Nanobody mutations against a bacterial ABM domain-containing protein

A helical lysine stands out on the target, a bacterial ABM domain-containing protein, where several side chains of the starting nanobody converge on it. All structures and outcomes here are computed predictions, untested by experiment.

Target sequence: MFARFYKFYITSEYFDDLLKFFDEKAKPLIESVDGHLGIHSVRTSETECIMVSFYTNKDAAEAASEKAAVIFVEMGKWMSAPPEVMGEGEVLRSLNLGH

Starting nanobody: QVQLVESGGGLVQPGGSLRLSCAASGSISRLSVLGWYRQAPGKQRELVAHIGIFGIADYADSVKGRFTISRDNAKNTVYLQMNSLKPEDTAVYYCNERVIIRITSSGITFEMYDSWGQGTQVTVSS

Numbering runs sequentially along each chain, without an antibody scheme. That lysine, target Lys77, meets binder Val33, His50, Ile56 and Asp58. The binder's CDR2 also covers target Phe21, Val70 and Glu74, while CDR3 reaches target Phe72 and the loop from Met79 to Pro83. Each mutant is made from the working design, the best binder so far, and compared with it.

1. His50Tyr is predicted to make the nanobody bind far worse. Binder His50 in CDR2 rests against target Lys77, but with tyrosine the complex has no reliable placement. The longer ring may not fit beside the lysine. His50 stays.

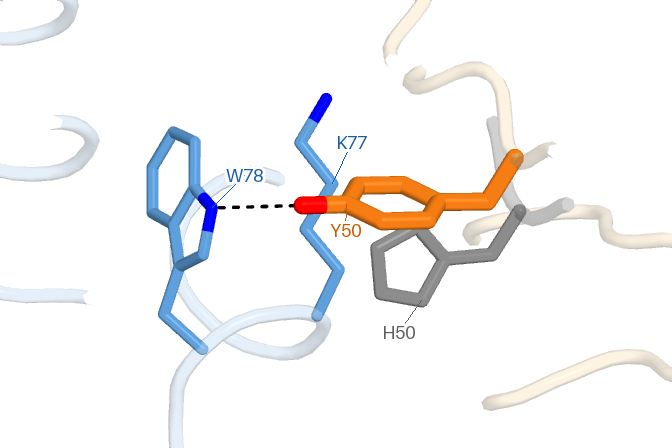
His50Tyr near target Lys77 and Trp78, with the old side chain gray, the new one orange and target residues blue. The close-ups each come from a single predicted structure, whose polar contacts are dashed; the text counts only contacts that most of the models share.

2. With Val33Glu and Gly52Asp present, the predicted hold loosens sharply. Binder Val33 in CDR1 lies against target Val73 and Lys77, and Gly52 in CDR2 grazes target Glu74 and Lys77. The mutant finds no dependable orientation. Burying carboxylates here could be costly, though neither mutation can be blamed alone. Both are dropped.

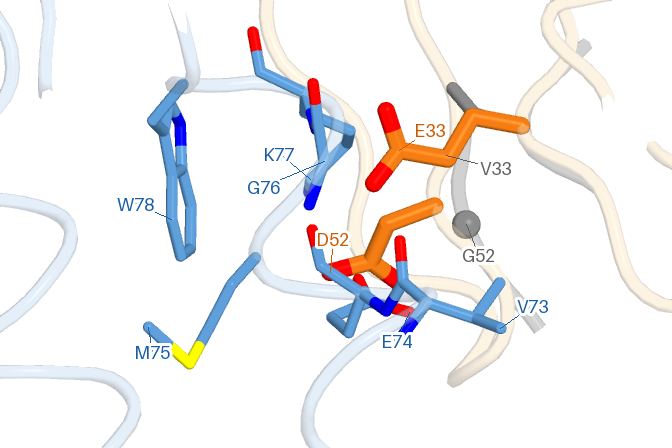
Val33Glu and Gly52Asp laid onto the earlier pose, beside target residues Val73 through Trp78.

3. For Phe54Ile with Ala57Ser, both in CDR2, predicted affinity declines. Isoleucine keeps target Val70 and the backbone hydrogen bond to Glu74, but loses Phe21 and Lys25. Ser57 gives up alanine's faint contact with target Lys77, and binder Asp58 loses its hydrogen bond to target Trp78. The ring's lost reach is a plausible, unisolated cause. Neither mutation is kept.

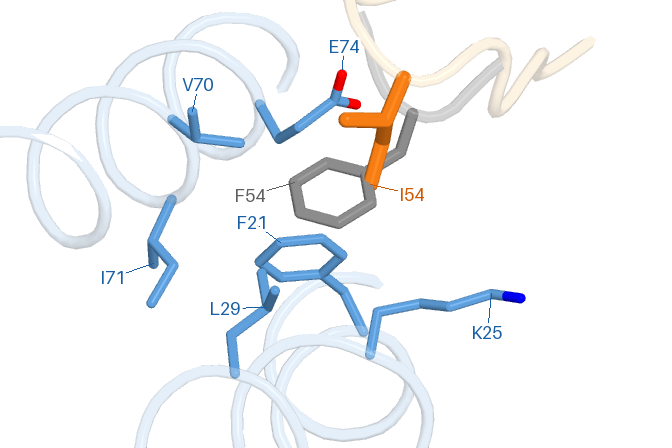
Phe54Ile among target Phe21, Lys25, Leu29, Val70 and Glu74.

4. Modelling Phe110Trp suggests better binding. This CDR3 side chain keeps target Phe72 and Pro83 while trading Tyr6 and Val85 for Ala68 and Ala69. Binder Ile101 and Ile108 shed helix contacts, but Ile100 gains target Phe72 and Arg102 hydrogen-bonds to target Ser65. The broad indole probably suits the room left by the small alanines. Trp110 enters the working design.

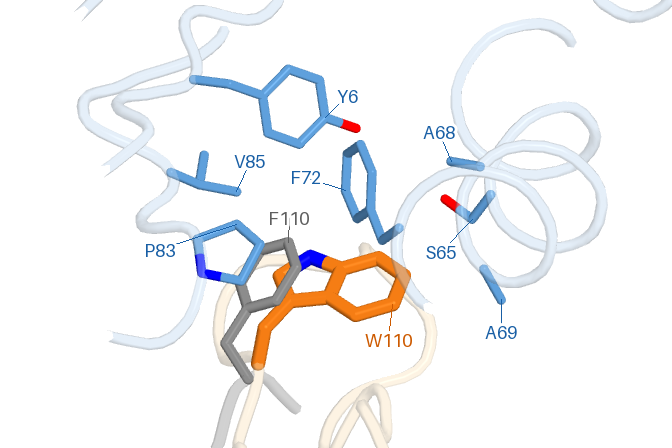
Phe110Trp with target Tyr6, Ala68, Ala69, Phe72, Pro83 and Val85.

5. Ile53Leu makes the nanobody a much poorer binder in the prediction. Either CDR2 side chain covers target Val70 and Val73, with a backbone hydrogen bond to Glu74. Farther off, binder Arg102 loses its bond to target Ser65, and Trp110 leaves target Ala68. These changes hardly explain so large a drop; isoleucine's beta branch may help shape the loop. Ile53 remains.

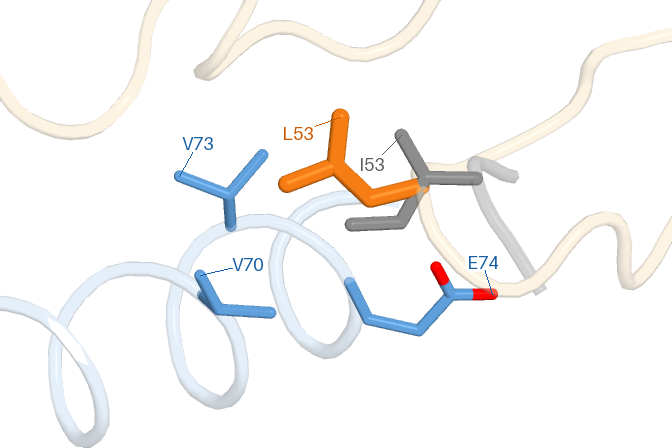
Ile53Leu against target Val70, Val73 and Glu74.

6. Provided Thr104Ser is present, the hold is expected to stay about the same. Neither residue at this CDR3 position makes a lasting target contact, so the methyl group seems dispensable. Contacts shuffle elsewhere, including the loss of binder Trp110 against target Ala68. The working design keeps threonine.

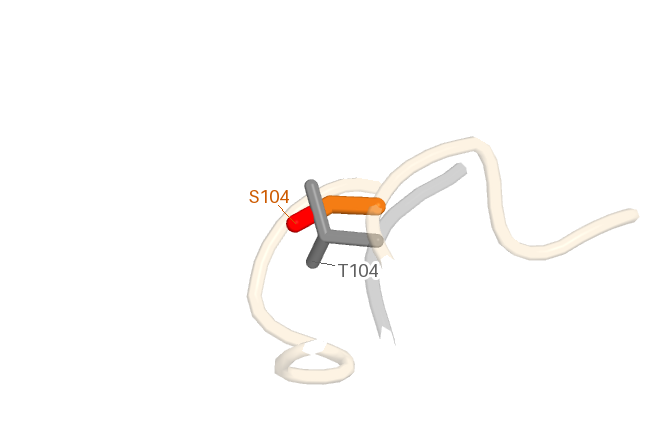
Thr104Ser, with no target residue near enough to draw.

7. Predicted affinity for Asp58Arg with Glu111Trp falls far below the working design's. Binder Asp58 in CDR2 forms a salt bridge with target Lys77 and a hydrogen bond with Trp78, despite sitting near the like-charged Asp17. Arginine pairs with Asp17 and still touches Tyr14, but forfeits the original bonds. Position 111 in CDR3 only brushes target Pro82, before and after. Position 58 is thus the likelier cause, and both mutations are discarded.

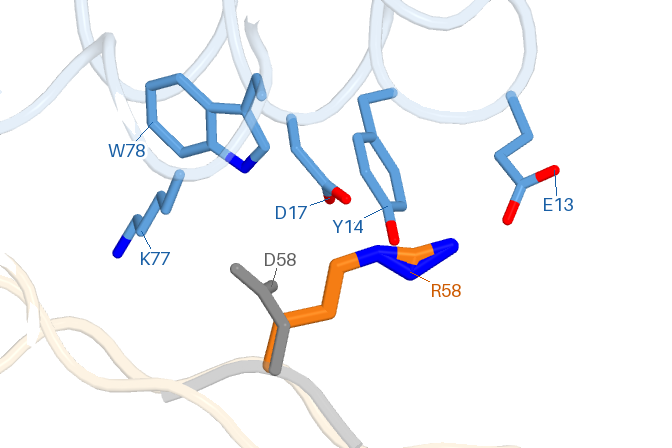
Asp58Arg among target Tyr14, Asp17, Lys77 and Trp78.

8. Calculations on Leu31Ile with Ala57Asp point to poorer binding. Binder residue 31 in CDR1 still meets target Val70 and Val73, and Asp57 skims target Lys77 as alanine did, without a salt bridge. Binder Ile53 loses target Val70, while Ile100 gains target Pro83. The contacts do not single out a cause. Neither mutation carries forward.

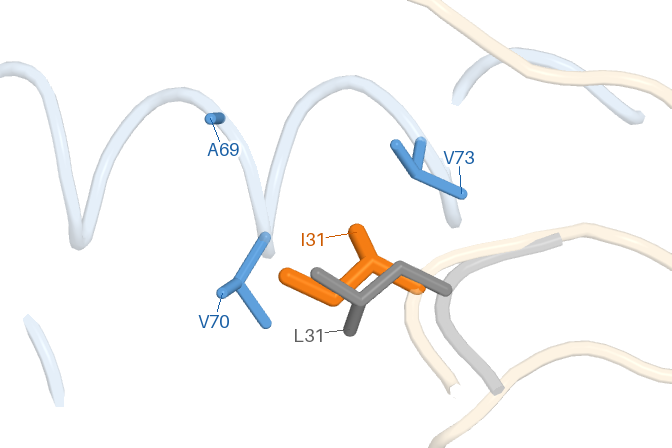
Leu31Ile beside target Ala69, Val70 and Val73.

9. Phe54Met is predicted to weaken binding. Methionine retains target Phe21, Leu29, Val70 and Glu74 but, like isoleucine, misses Lys25. Binder Ile56 picks up that lysine, yet the bond from binder Asp58 to target Trp78 disappears again. A flat, rigid ring seems to fill this patch better than either nonaromatic replacement. Phe54 stays.

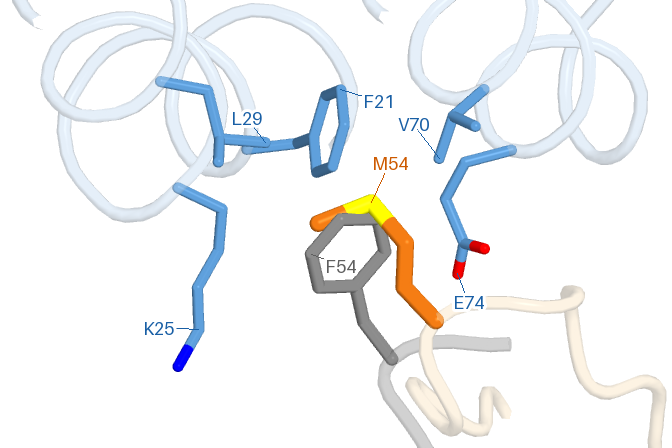
Phe54Met with target Phe21, Lys25, Leu29, Val70 and Glu74.

10. With Glu111Lys in place, the modelled hold tightens. Lysine, like glutamate, only grazes target Pro82. Elsewhere in CDR3, Ser106 gains target Glu62 and the Gly107 backbone hydrogen-bonds to target Arg4, while Trp110 loses target Ala68 and Pro83. The benefit looks indirect, perhaps through loop shape or net charge against an acidic target. Lys111 joins the working design.

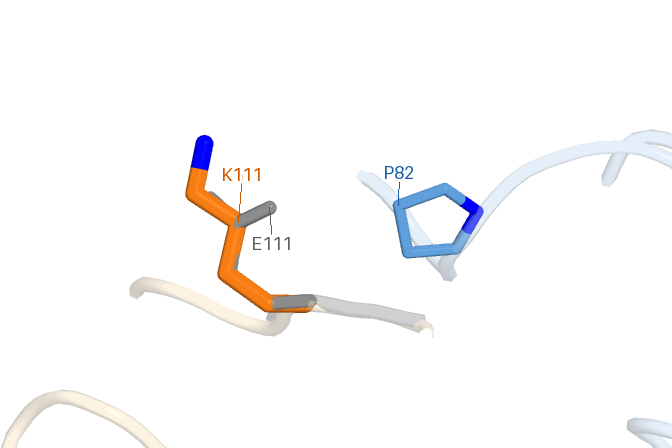
Glu111Lys next to target Pro82.

11. Ser106Gly brings a decline in computed affinity. Binder Ser106 in CDR3 touches target Glu62 and bonds through its backbone to Arg4. Glycine holds neither, and binder Gly107 also releases Arg4. A new salt bridge from binder Arg102 to target Glu62 apparently cannot compensate. Serine may steady this turn, and it is retained.

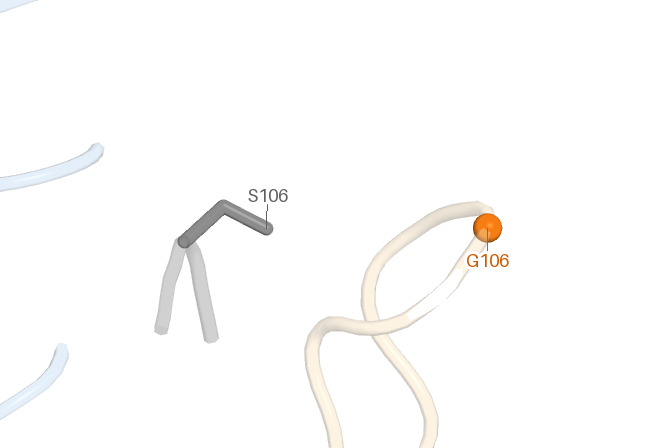
Ser106Gly, with the old binder laid onto the new pose and no target residue close enough to show.

12. Modelling Ser106Tyr suggests poorer binding. Tyrosine makes no persistent target contact, the backbone bonds to target Arg4 vanish, and binder Arg102 again pairs with target Glu62. Since removing and enlarging the side chain have similar effects, the turn appears to favor a small polar residue. Ser106 stays.

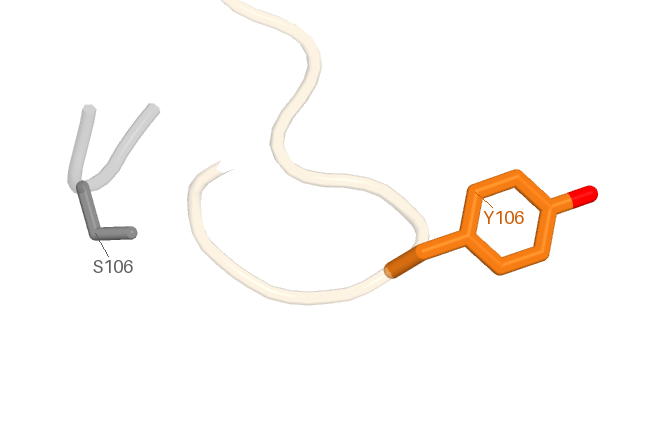
Ser106Tyr, with the old binder overlaid on the new pose and no target residue within drawing range.

13. Val99Thr and Ile103Thr together make the nanobody bind better in the model. Neither original CDR3 residue contacts the target consistently; Thr99 now skims target Val73, while Thr103 stays clear. Binder Trp110 regains target Ala68, and Ile100 leaves target Val73. Threonine adds polarity while preserving beta branching, which may suit the loop, but the contacts explain little and credit cannot be divided. Both enter the working design.

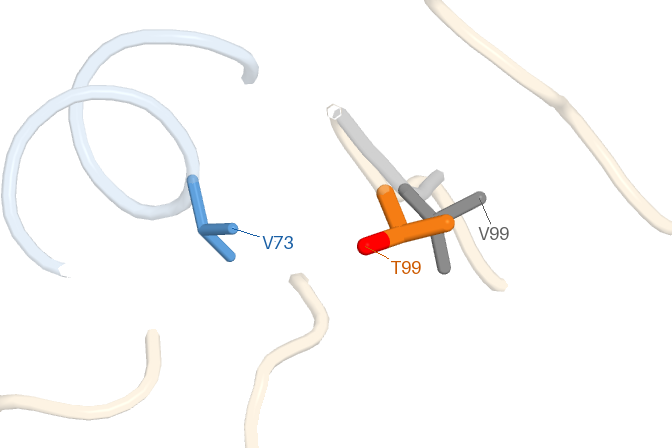
Val99Thr near target Val73.

14. Once Asp58Trp is present, the predicted hold loosens greatly. Tryptophan lies against target Tyr14 and hydrogen-bonds to Asp17, but abandons Lys77 and Trp78. Binder Ile56 also loses its backbone bond to target Lys77, although binder Asn96 gains a hydrogen bond there. As with arginine, engaging target Asp17 seems a poor exchange for the salt bridge. Asp58 remains.

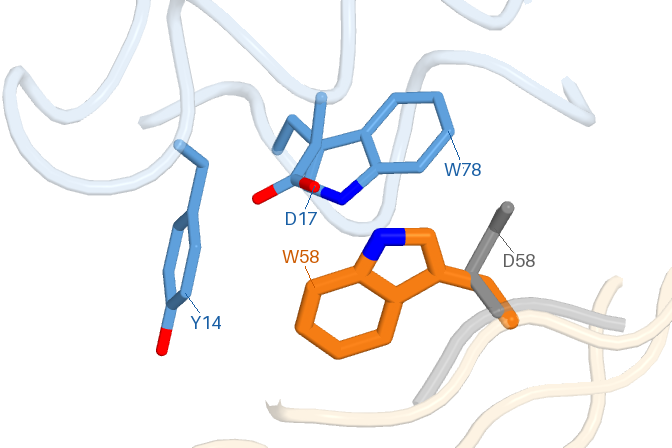
Asp58Trp by target Tyr14, Asp17 and Trp78, with the old binder laid onto the new pose.

15. Gly52Tyr produces a steep fall in expected affinity. Glycine sits just within reach of target Glu74 and Lys77, whereas the mutant cannot be placed with confidence. There is probably no room for a ring between CDR2 and the helix. Glycine is kept.

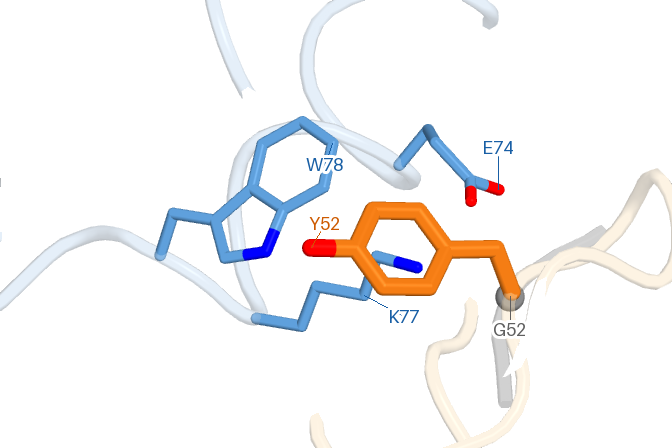
Gly52Tyr laid onto the earlier pose, near target Glu74, Lys77 and Trp78.

16. Calculations on Ser32Thr with Gly52Ser indicate far poorer binding. Binder residue 32 in CDR1 remains in glancing contact with target Val73. Ser52 gains a hydrogen bond to target Glu74, but binder Ile53 loses its backbone bond to that residue and its contact with Val73, and binder Phe54 leaves target Phe21. Even a small side chain at 52 may displace CDR2, though Thr32 could contribute. Both mutations are dropped.

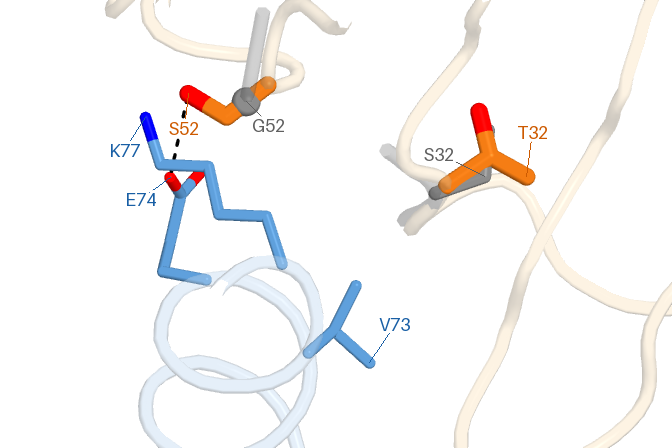
Gly52Ser and Ser32Thr with target Val73, Glu74 and Lys77.

17. Asp58Asn makes the nanobody bind worse in the prediction. Asparagine preserves the size and removes the like charge near target Asp17, yet only brushes Asp17, Lys77 and Trp78, and loses Tyr14. The salt bridge and hydrogen bond are gone. Together with the arginine and tryptophan mutants, this suggests the carboxylate is worth its repulsion. Asp58 stays.

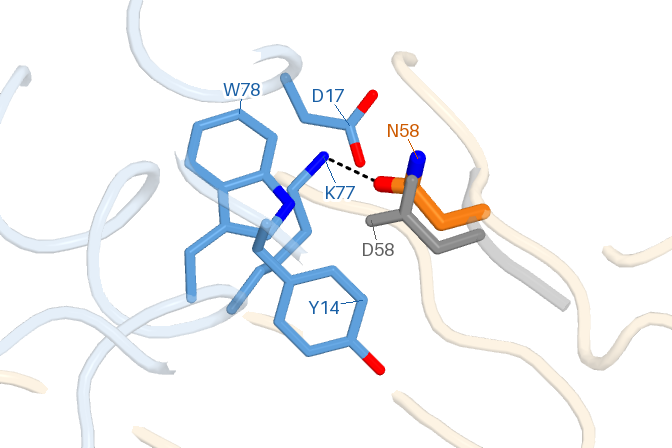
Asp58Asn among target Tyr14, Asp17, Lys77 and Trp78.

The best design carries Val99Thr, Ile103Thr, Phe110Trp and Glu111Lys, all in CDR3. Its modelled interface is confident, and it is predicted to bind far better than the starting nanobody.

Final nanobody: QVQLVESGGGLVQPGGSLRLSCAASGSISRLSVLGWYRQAPGKQRELVAHIGIFGIADYADSVKGRFTISRDNAKNTVYLQMNSLKPEDTAVYYCNERTIIRTTSSGITWKMYDSWGQGTQVTVSS

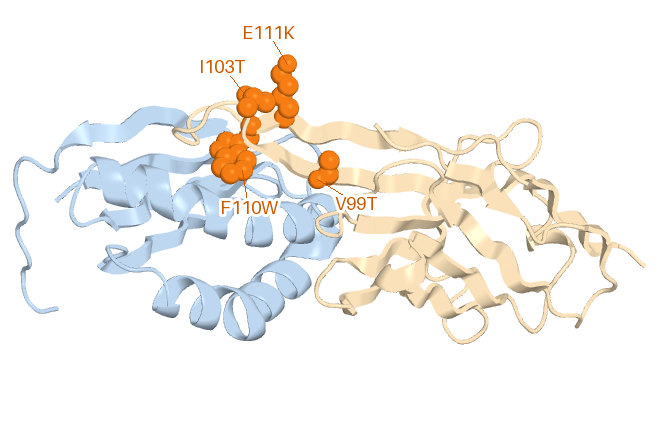
The whole final complex, with the target pale blue, the binder pale orange and side chains that differ from the start as orange spheres.

Against this target, the predictions favor a closely fitted CDR2: histidine at 50 against target Lys77, glycine at 52, isoleucine at 53 over target Val70 and Val73, and phenylalanine at 54 reaching target Phe21 and Lys25. Binder position 58 does best with aspartate, engaging target Lys77 and Trp78.

In CDR3 they favor tryptophan at 110 over target Ala68, Ala69 and Phe72, and serine at 106 with the backbone bonded to target Arg4. Lysine at 111 and the threonine pair at 99 and 103 seem to help indirectly. Binder Arg98, Ile100 and Met112 hold the region around target Met79, though no mutant tests them.

The predictions argue against a larger ring at binder position 50, side chains at 52, leucine at 53, a nonaromatic residue at 54, glycine or bulk at 106, and giving up the charge pair with target Lys77 to accommodate target Asp17.